Student: The target is the galactitol-specific phosphotransferase enzyme IIB component from Virgibacillus, possibly one domain of it: MIKILVICGTGVATSTMVKEKIREWLEKEKLIHQVSLFQSSVAEAVNQYDMYDFVISTTIVPDEMKDYVIDGTPFISGIGVEEMYQIIREKVFS

The starting antibody Fv, numbered sequentially along each chain, is: VH: EVKLEESGGGLVQPGGSMKLSCAASGFRLNPKSIDWVRQSPEKGLEWVAEIYAEMDSYAIHYAESVKGRFTVSRDDSKSSVYLQMNSLRAEDTGIYYCSGRLMAYWGQGTLVTVSA VL: QVVLTQSPGIMSASPGEKVTITCSASSSINYVYWFQQKPGTSPKLWIYSTSRLMSGVPARFRGSGSGTSYSLTISRMEAEDAATYYCQQTSETSTTFGGGTKLEIK

The predicted pose of the binder on its target:
Amino acid sequence: MIKILVICGTGVATSTMVKEKIREWLEKEKLIHQVSLFQSSVAEAVNQYDMYDFVISTTIVPDEMKDYVIDGTPFISGIGVEEMYQIIREKVFS
Amino acid sequence: EVKLEESGGGLVQPGGSMKLSCAASGFRLNPKSIDWVRQSPEKGLEWVAEIYAEMDSYAIHYAESVKGRFTVSRDDSKSSVYLQMNSLRAEDTGIYYCSGRLMAYWGQGTLVTVSA
Amino acid sequence: QVVLTQSPGIMSASPGEKVTITCSASSSINYVYWFQQKPGTSPKLWIYSTSRLMSGVPARFRGSGSGTSYSLTISRMEAEDAATYYCQQTSETSTTFGGGTKLEIK
Repeated sequence: MIKILVICGTGVATSTMVKEKIREWLEKEKLIHQVSLFQSSVAEAVNQYDMYDFVISTTIVPDEMKDYVIDGTPFISGIGVEEMYQIIREKVFS
Repeated sequence: EVKLEESGGGLVQPGGSMKLSCAASGFRLNPKSIDWVRQSPEKGLEWVAEIYAEMDSYAIHYAESVKGRFTVSRDDSKSSVYLQMNSLRAEDTGIYYCSGRLMAYWGQGTLVTVSA
Repeated sequence: QVVLTQSPGIMSASPGEKVTITCSASSSINYVYWFQQKPGTSPKLWIYSTSRLMSGVPARFRGSGSGTSYSLTISRMEAEDAATYYCQQTSETSTTFGGGTKLEIK
């Protein structure tokens, strides 16, 4: 089971929206049975981020997390979303 | 560079024991599950065991053909997974692979030969 | 435990021929994975979740099926496609492989 953490700085609604977009794409790609999606605040993630396969964040994260984190702002802006999905696919199988 | 490398194979007598290692490099092992898969000319690819990540409470599953005889373990601090094989039989002969990431990555394999 | 039966066990195809390899499950499953293996090398994940090609897999490959019946199709055989192909399924507690199909070039 591949574990993806989604974090957003402004609240649960944004994380939930990004998580739902990723869930919909996983269903389309028939990967929903191999991937679990989680969400948390940045503060919670600082203590747990290394337990996930990777992290998607739409906000700034502490430096110790940066190597685990993929920039998720394309999900908010709507620009570059297909590139985000390719990065996610790559990470699932890497 | 993502790499899995098996070691520890060789010749062993029936009833003997052997421990295989799978060393991971170029990626973090901690969040990942690892599978052991073996291959022989007679049976092709045969799944042996899997060990899940710490977040999954290190859940372990075995093929029925090896249950009770084989034990899988992992040491995330050493980026390694192990397969302890006991009570070996001729039918356990084969190339043993470790694989990860939904079996997208495979090691090169290590040969285990069980023969008198 | 789910048994996967592949057919044929061995086949030959000329360049340009359509190739179909089948994988039948003893009970209904959600999806299969397909692996390609050439002599002296480790298996490669080729098709995931029944129909999705791994990166770098030529577009002439196609995976399909549902329930108990799955197939891998090559629209036009190329010499580089000669290999052994395995189907695989995963449940919560076990994984099984088909017996393999050796595909040779004529």

Tutor: Every structure and outcome here comes from computer prediction, not from an experiment.

Student: What does VH A104→V in CDR-H3 do?

Tutor: The starting design has no reliable pose, so the alanine has no clear partner. The change is predicted to be neutral. Valine only grazes target F93, and alanine stays.

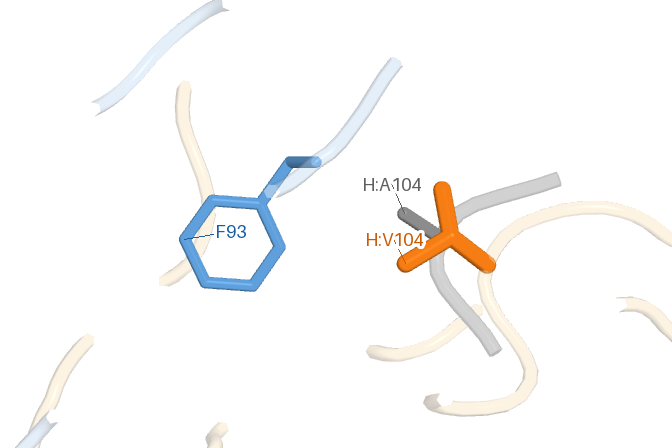
VH A104→V beside target F93, with the old side chain gray, the new one orange and target residues blue. These views use one predicted model apiece and draw its polar contacts as dashes; the description keeps to bonds found in a majority of the models.

Student: And VL S51→D, in CDR-L2?

Tutor: This serine also has no defined contacts. The mutant is a predicted gain and becomes the baseline. Aspartate packs against target K30 and forms a salt bridge with it, which probably helps settle the pose.

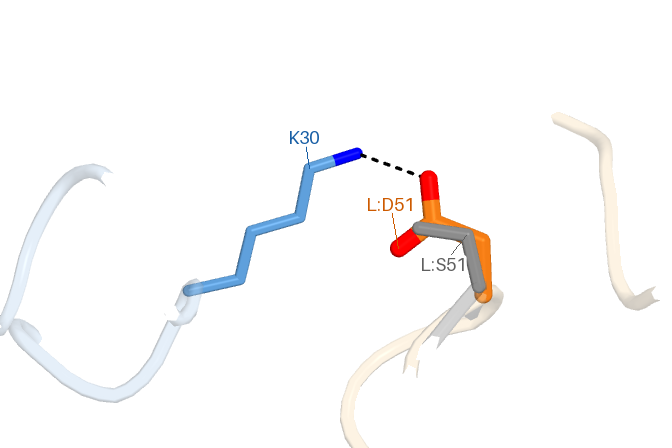
VL S51→D with target K30.

Student: What about VH P31→Y + VL S49→Q?

Tutor: The CDR-H1 proline rests on target Y52 and D53, while the serine hydrogen-bonds to target K30's backbone. The mutant scores far below the baseline and loses a dependable pose. Either larger side chain might crowd its site.

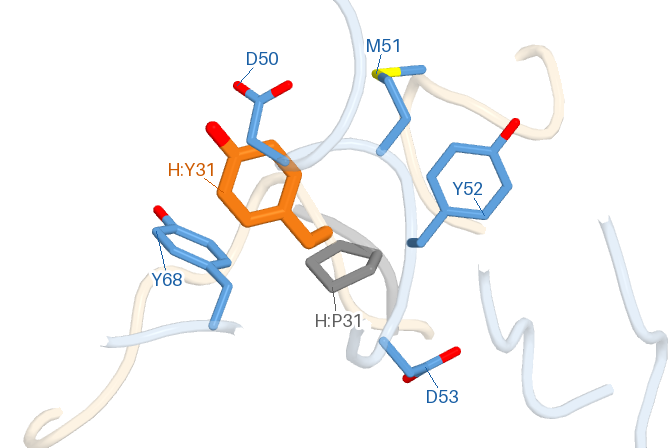
VH P31→Y overlaid on the baseline pose, near target D50, Y52 and D53.

Student: How does VH R28→S + VL S49→D fare?

Tutor: The arginine bonds to the backbone of target D50, Y52 and D53 and lies against Y68; the serine holds target K30. This is a large predicted loss, with no trustworthy pose. Both changes may cost backbone hydrogen bonds, but their effects cannot be separated.

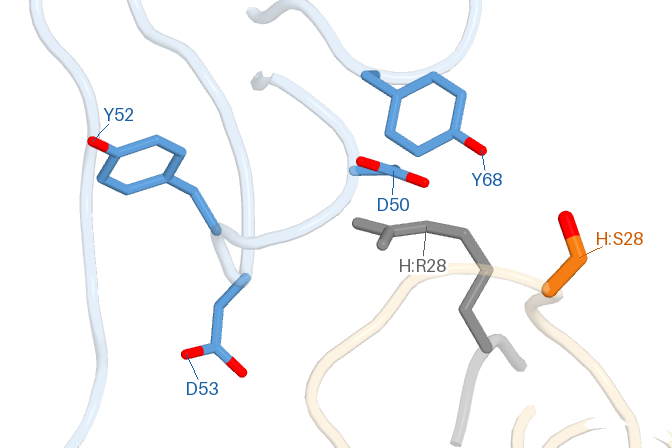
VH R28→S overlaid on the baseline pose, with target D50, Y52, D53 and Y68.

Student: Take VH N30→D + VH R101→K + VL Y31→R.

Tutor: The asparagine bonds to target D50's backbone, the arginine meets target F93 and S94, and the tyrosine packs on target H33. The combination is predicted to diminish binding sharply, leaving the pose uncertain. Aspartate beside D50 could be repelled, though that is only one of three suspects.

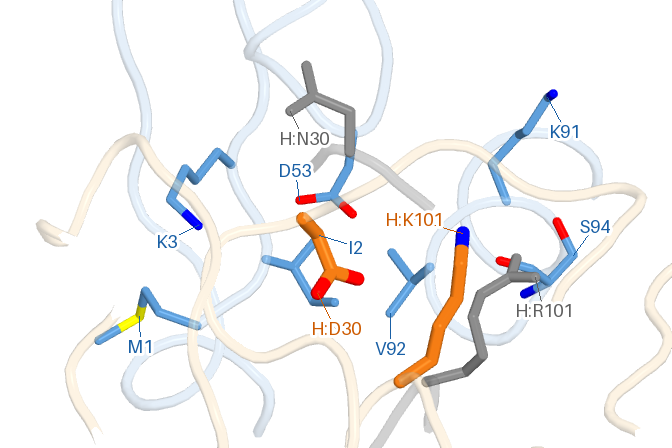
VH R101→K + VH N30→D overlaid on the baseline pose, with target K3, D53, V92 and S94.

Student: Does VL D51→E alter the salt bridge to target K30?

Tutor: It scores about level, so aspartate stays. Glutamate keeps the bridge, and VL Y33 gains a hydrogen bond to target Q34. Charge seems to matter more than length at VL 51.

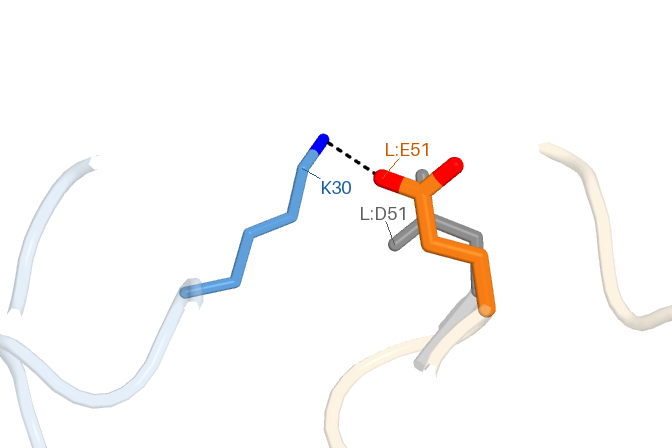
VL D51→E with target K30.

Student: What happens with VH R28→G + VH E54→R?

Tutor: The arginine makes those backbone bonds around target D50, and the CDR-H2 glutamate leans on target M51. The pair is predicted to be neutral and is not kept. Neither replacement holds the target, and VH K32 loses its salt bridge to target D53. The contacts do not explain this tolerance, but VH R28 appears dispensable here, casting suspicion on the earlier VL S49→D.

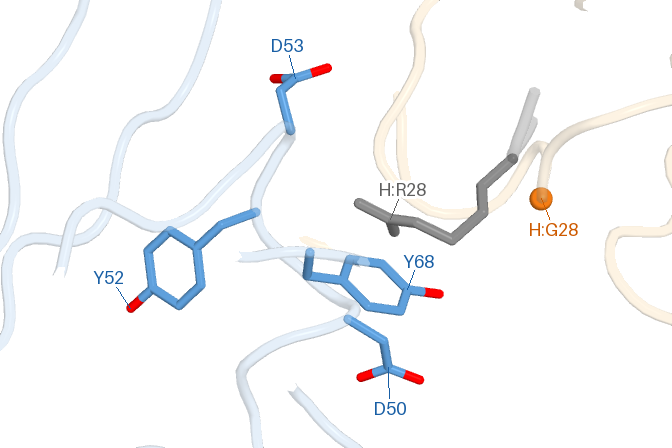
VH R28→G with target D50, Y52, D53 and Y68.

Student: And VH R101→Q + VL D51→S?

Tutor: The arginine touches target F93 and S94, and the aspartate pairs with target K30. The predicted loss is large, and no clear pose remains. Undoing the helpful salt bridge could be enough, though glutamine may contribute.

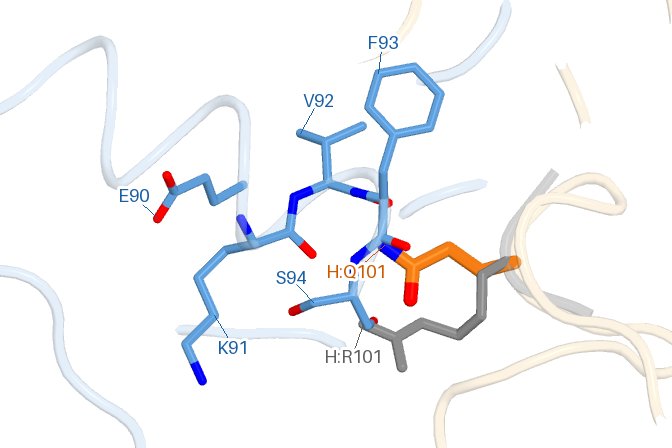
VH R101→Q overlaid on the baseline pose, near target V92, F93 and S94.

Student: What about VH P31→H alone?

Tutor: Replacing the proline that sits against target Y52 and D53 is predicted to be deleterious, and the pose becomes unreliable. Like tyrosine, histidine is bulkier and frees the backbone, so proline's compact fit or rigidity may matter.

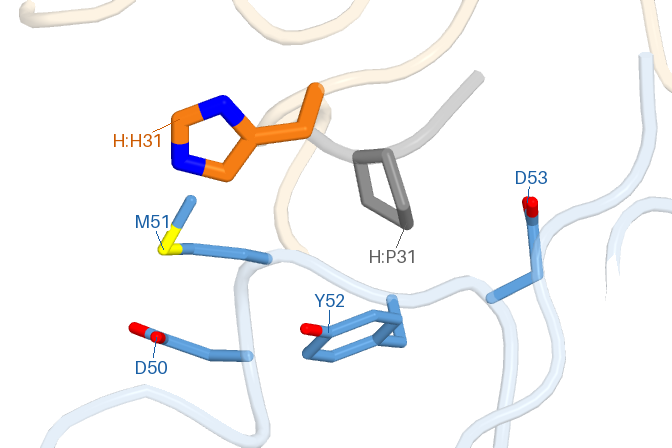
VH P31→H with target D50, M51, Y52 and D53.

Student: How about VH L102→I + VL N30→P?

Tutor: The leucine packs against target I2, Q34 and F93; the CDR-L1 asparagine has no stable partner. This mutant scores above the baseline and replaces it. Isoleucine retains Q34 and F93, proline makes no lasting contact, and VL Y33 bonds to target Q34. Loop stiffening might help, but neither change can be credited alone.

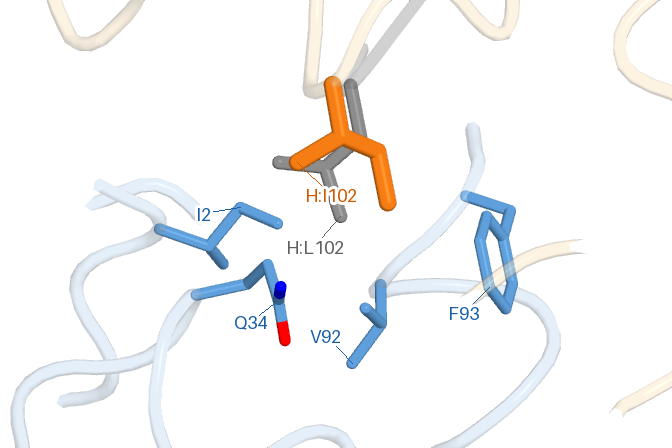
VH L102→I with target I2, Q34, V92 and F93.

Student: What follows from VH R101→N + VL R52→K?

Tutor: VH R101 now forms a salt bridge with target D53, bonds to the V92 and S94 backbone, and touches I2 and F93. VL R52 pairs with target E29. The mutant is predicted to be strongly deleterious, with no convincing pose. Either change could disturb a charge pair.

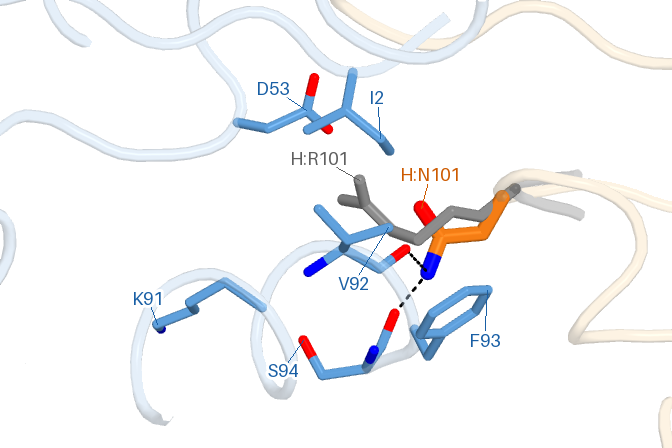
VH R101→N with target I2, D53, V92, F93 and S94.

Student: Consider VH N30→D + VH R101→Y + VL Y48→R.

Tutor: The VH residues hold target D50 and the chain's end, while the framework tyrosine covers target L31 and F93. It falls far below the baseline, without a settled pose. Charge on that hydrophobic patch may be costly, as may the acid beside D50.

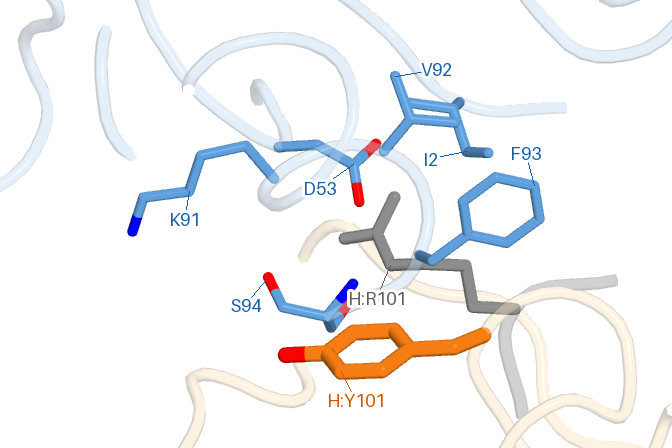
VH R101→Y overlaid on the baseline pose, with target I2, D53, V92, F93 and S94.

Student: And VH A53→S + VH R101→N?

Tutor: The alanine just brushes target K3, and the arginine bridges to target D53. No real change is predicted, so the baseline stands. Serine still brushes K3. Asparagine loses the bridge but keeps the backbone bonds to target V92 and S94, which may suffice. That points toward VL R52→K in the earlier loss.

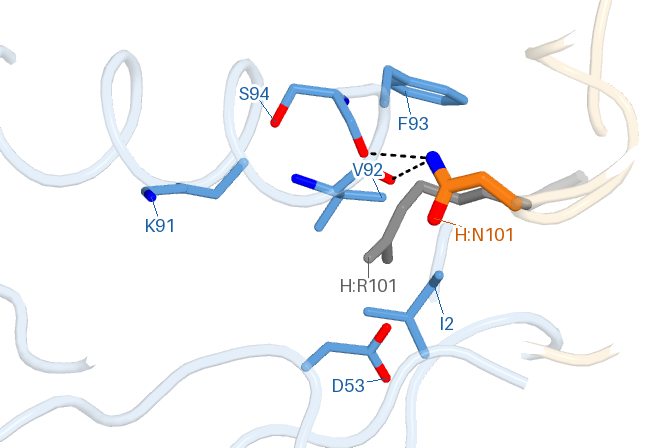
VH R101→N with target D53, V92, F93 and S94.

Student: VL R52 has its salt bridge to target E29. What does VL R52→G do?

Tutor: It is predicted to boost binding and is carried forward. Glycine hardly touches target K30, but VL Y48 now bonds to target E29's backbone and packs against K30. Removing the long side chain may let the tyrosine settle closer.

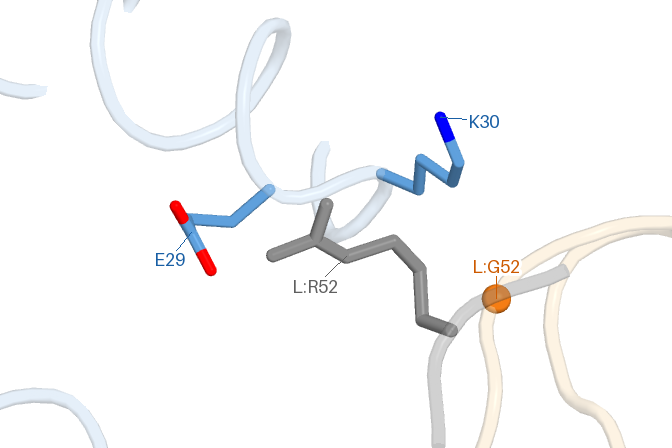
VL R52→G with target E29 and K30.

Student: What of VH R101→N + VH I102→L + VL G52→K?

Tutor: In this baseline the arginine has no lasting contact, isoleucine lies on target I2 and Q34, and glycine skims target K30. The result is a large predicted loss. Asparagine bonds to target V92 and S94, leucine adds F93, and lysine meets E29, but the pose shifts. VL Y48 loses its bond to target E29, VH P31 its bond to K3, and VH M55 its packing on M51.

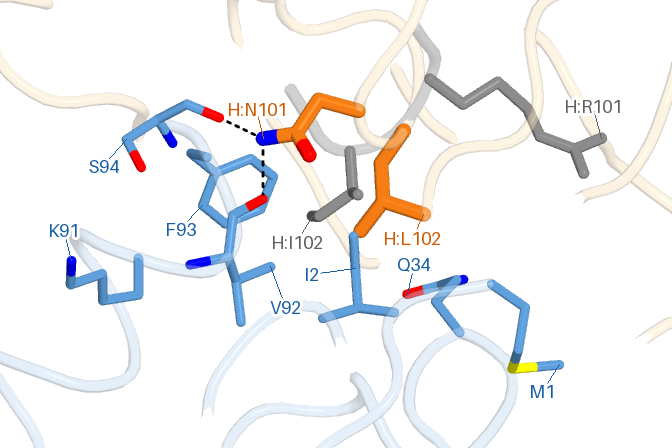
VH R101→N + VH I102→L, with the old binder overlaid on the new pose, near target I2, Q34, V92, F93 and S94.

Student: How does VH E54→D + VL Y33→F compare?

Tutor: The glutamate touches target M51, and the tyrosine hydrogen-bonds to target Q34. The mutant scores about the same and is set aside. Aspartate loses contact, while phenylalanine packs on Q34, suggesting the ring can serve without its hydroxyl.

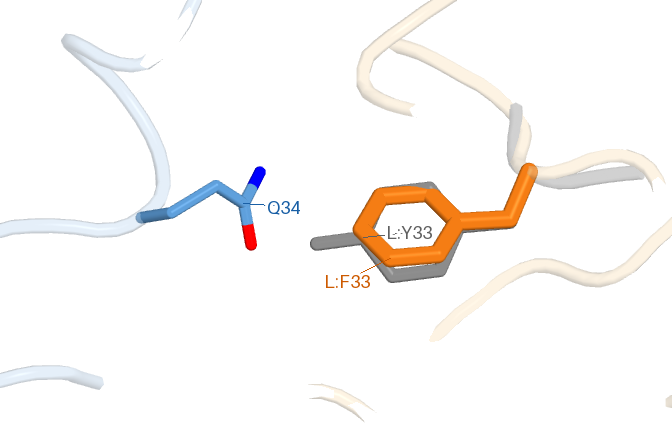
VL Y33→F with target Q34.

Student: And VH R101→N + VH I102→L, keeping VL G52?

Tutor: Again the arginine is unengaged and isoleucine touches target I2 and Q34. This is predicted to be neutral, so the baseline holds. Asparagine bonds to the backbone of target V92 and F93, and leucine adds packing on F93. The comparison isolates VL G52→K as the damaging change in the triple mutant, perhaps because lysine disrupts the fit near target E29.

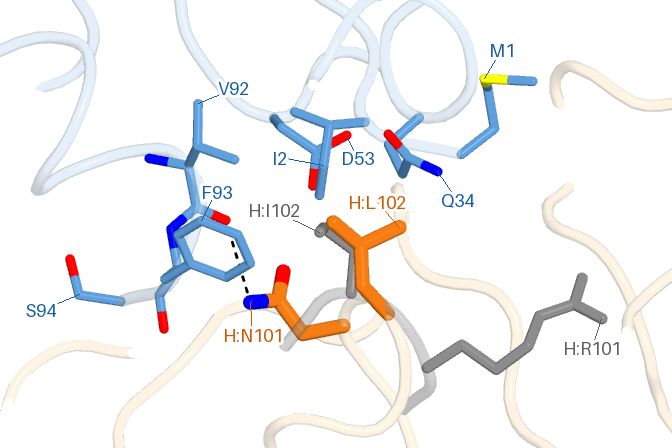
VH R101→N + VH I102→L, with the old binder overlaid on the new pose, near target I2, Q34, V92 and F93.

Student: What about VH N30→K + VH Y52→R + VH R101→N?

Tutor: VH N30 bonds to target D50's backbone; the other two have no steady partners. The mutant is predicted to be beneficial and becomes the baseline. Lysine forms a salt bridge with target D50, VH R52 stays unengaged, and VH N101 bonds to target V92's backbone. VH Y105 also gains a bond to target S94. The salt bridge is a plausible cause, though no mutant isolates it.

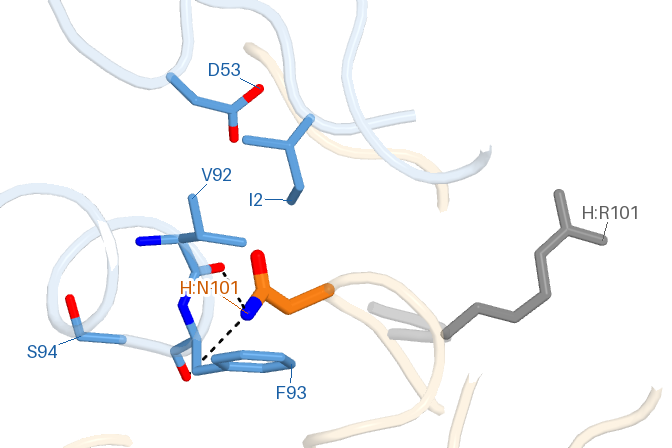
VH R101→N, with the old binder overlaid on the new pose, near target D53, V92, F93 and S94.

Student: Which design is best overall?

Tutor: That one, carrying VH N30→K + Y52→R + R101→N + L102→I and VL N30→P + S51→D + R52→G. It scores far above the start, with a moderately confident predicted interface: VH: EVKLEESGGGLVQPGGSMKLSCAASGFRLKPKSIDWVRQSPEKGLEWVAEIRAEMDSYAIHYAESVKGRFTVSRDDSKSSVYLQMNSLRAEDTGIYYCSGNIMAYWGQGTLVTVSA VL: QVVLTQSPGIMSASPGEKVTITCSASSSIPYVYWFQQKPGTSPKLWIYSTDGLMSGVPARFRGSGSGTSYSLTISRMEAEDAATYYCQQTSETSTTFGGGTKLEIK

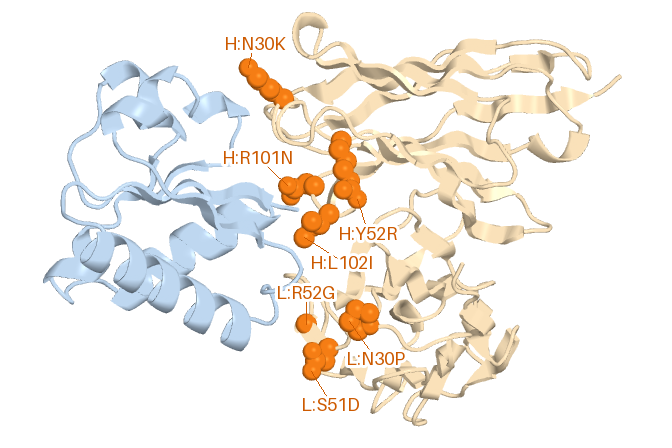
The final complex, with the target pale blue, the binder pale orange and changed side chains as orange spheres.

Student: So what does this target want from a binder?

Tutor: Around target E29 and K30, the predictions most clearly favor an acid at VL 51 and glycine at VL 52. They also support keeping VL S49 and Y48 for backbone hydrogen bonds, with that tyrosine covering target L31 and F93.

Target I2, Q34 and F93 suit a branched hydrophobic residue at VH 102, and Q34 an aromatic at VL 33. VH N101 and Y105 supply hydrogen bonds to the backbone at the target's end. Near target D50 and D53, the favored design has lysines at VH 30 and 32 flanking a compact proline. VH M55 packs around target F38 and M51, and VH D56 pairs with target K3, though neither is varied.

The predictions argue against lysine at VL 52, bulky rings at VH 31 and losing the acid at VL 51. Aspartate at VH 30 and replacements of VL Y48 or S49 also look risky, but that evidence comes only from combined changes.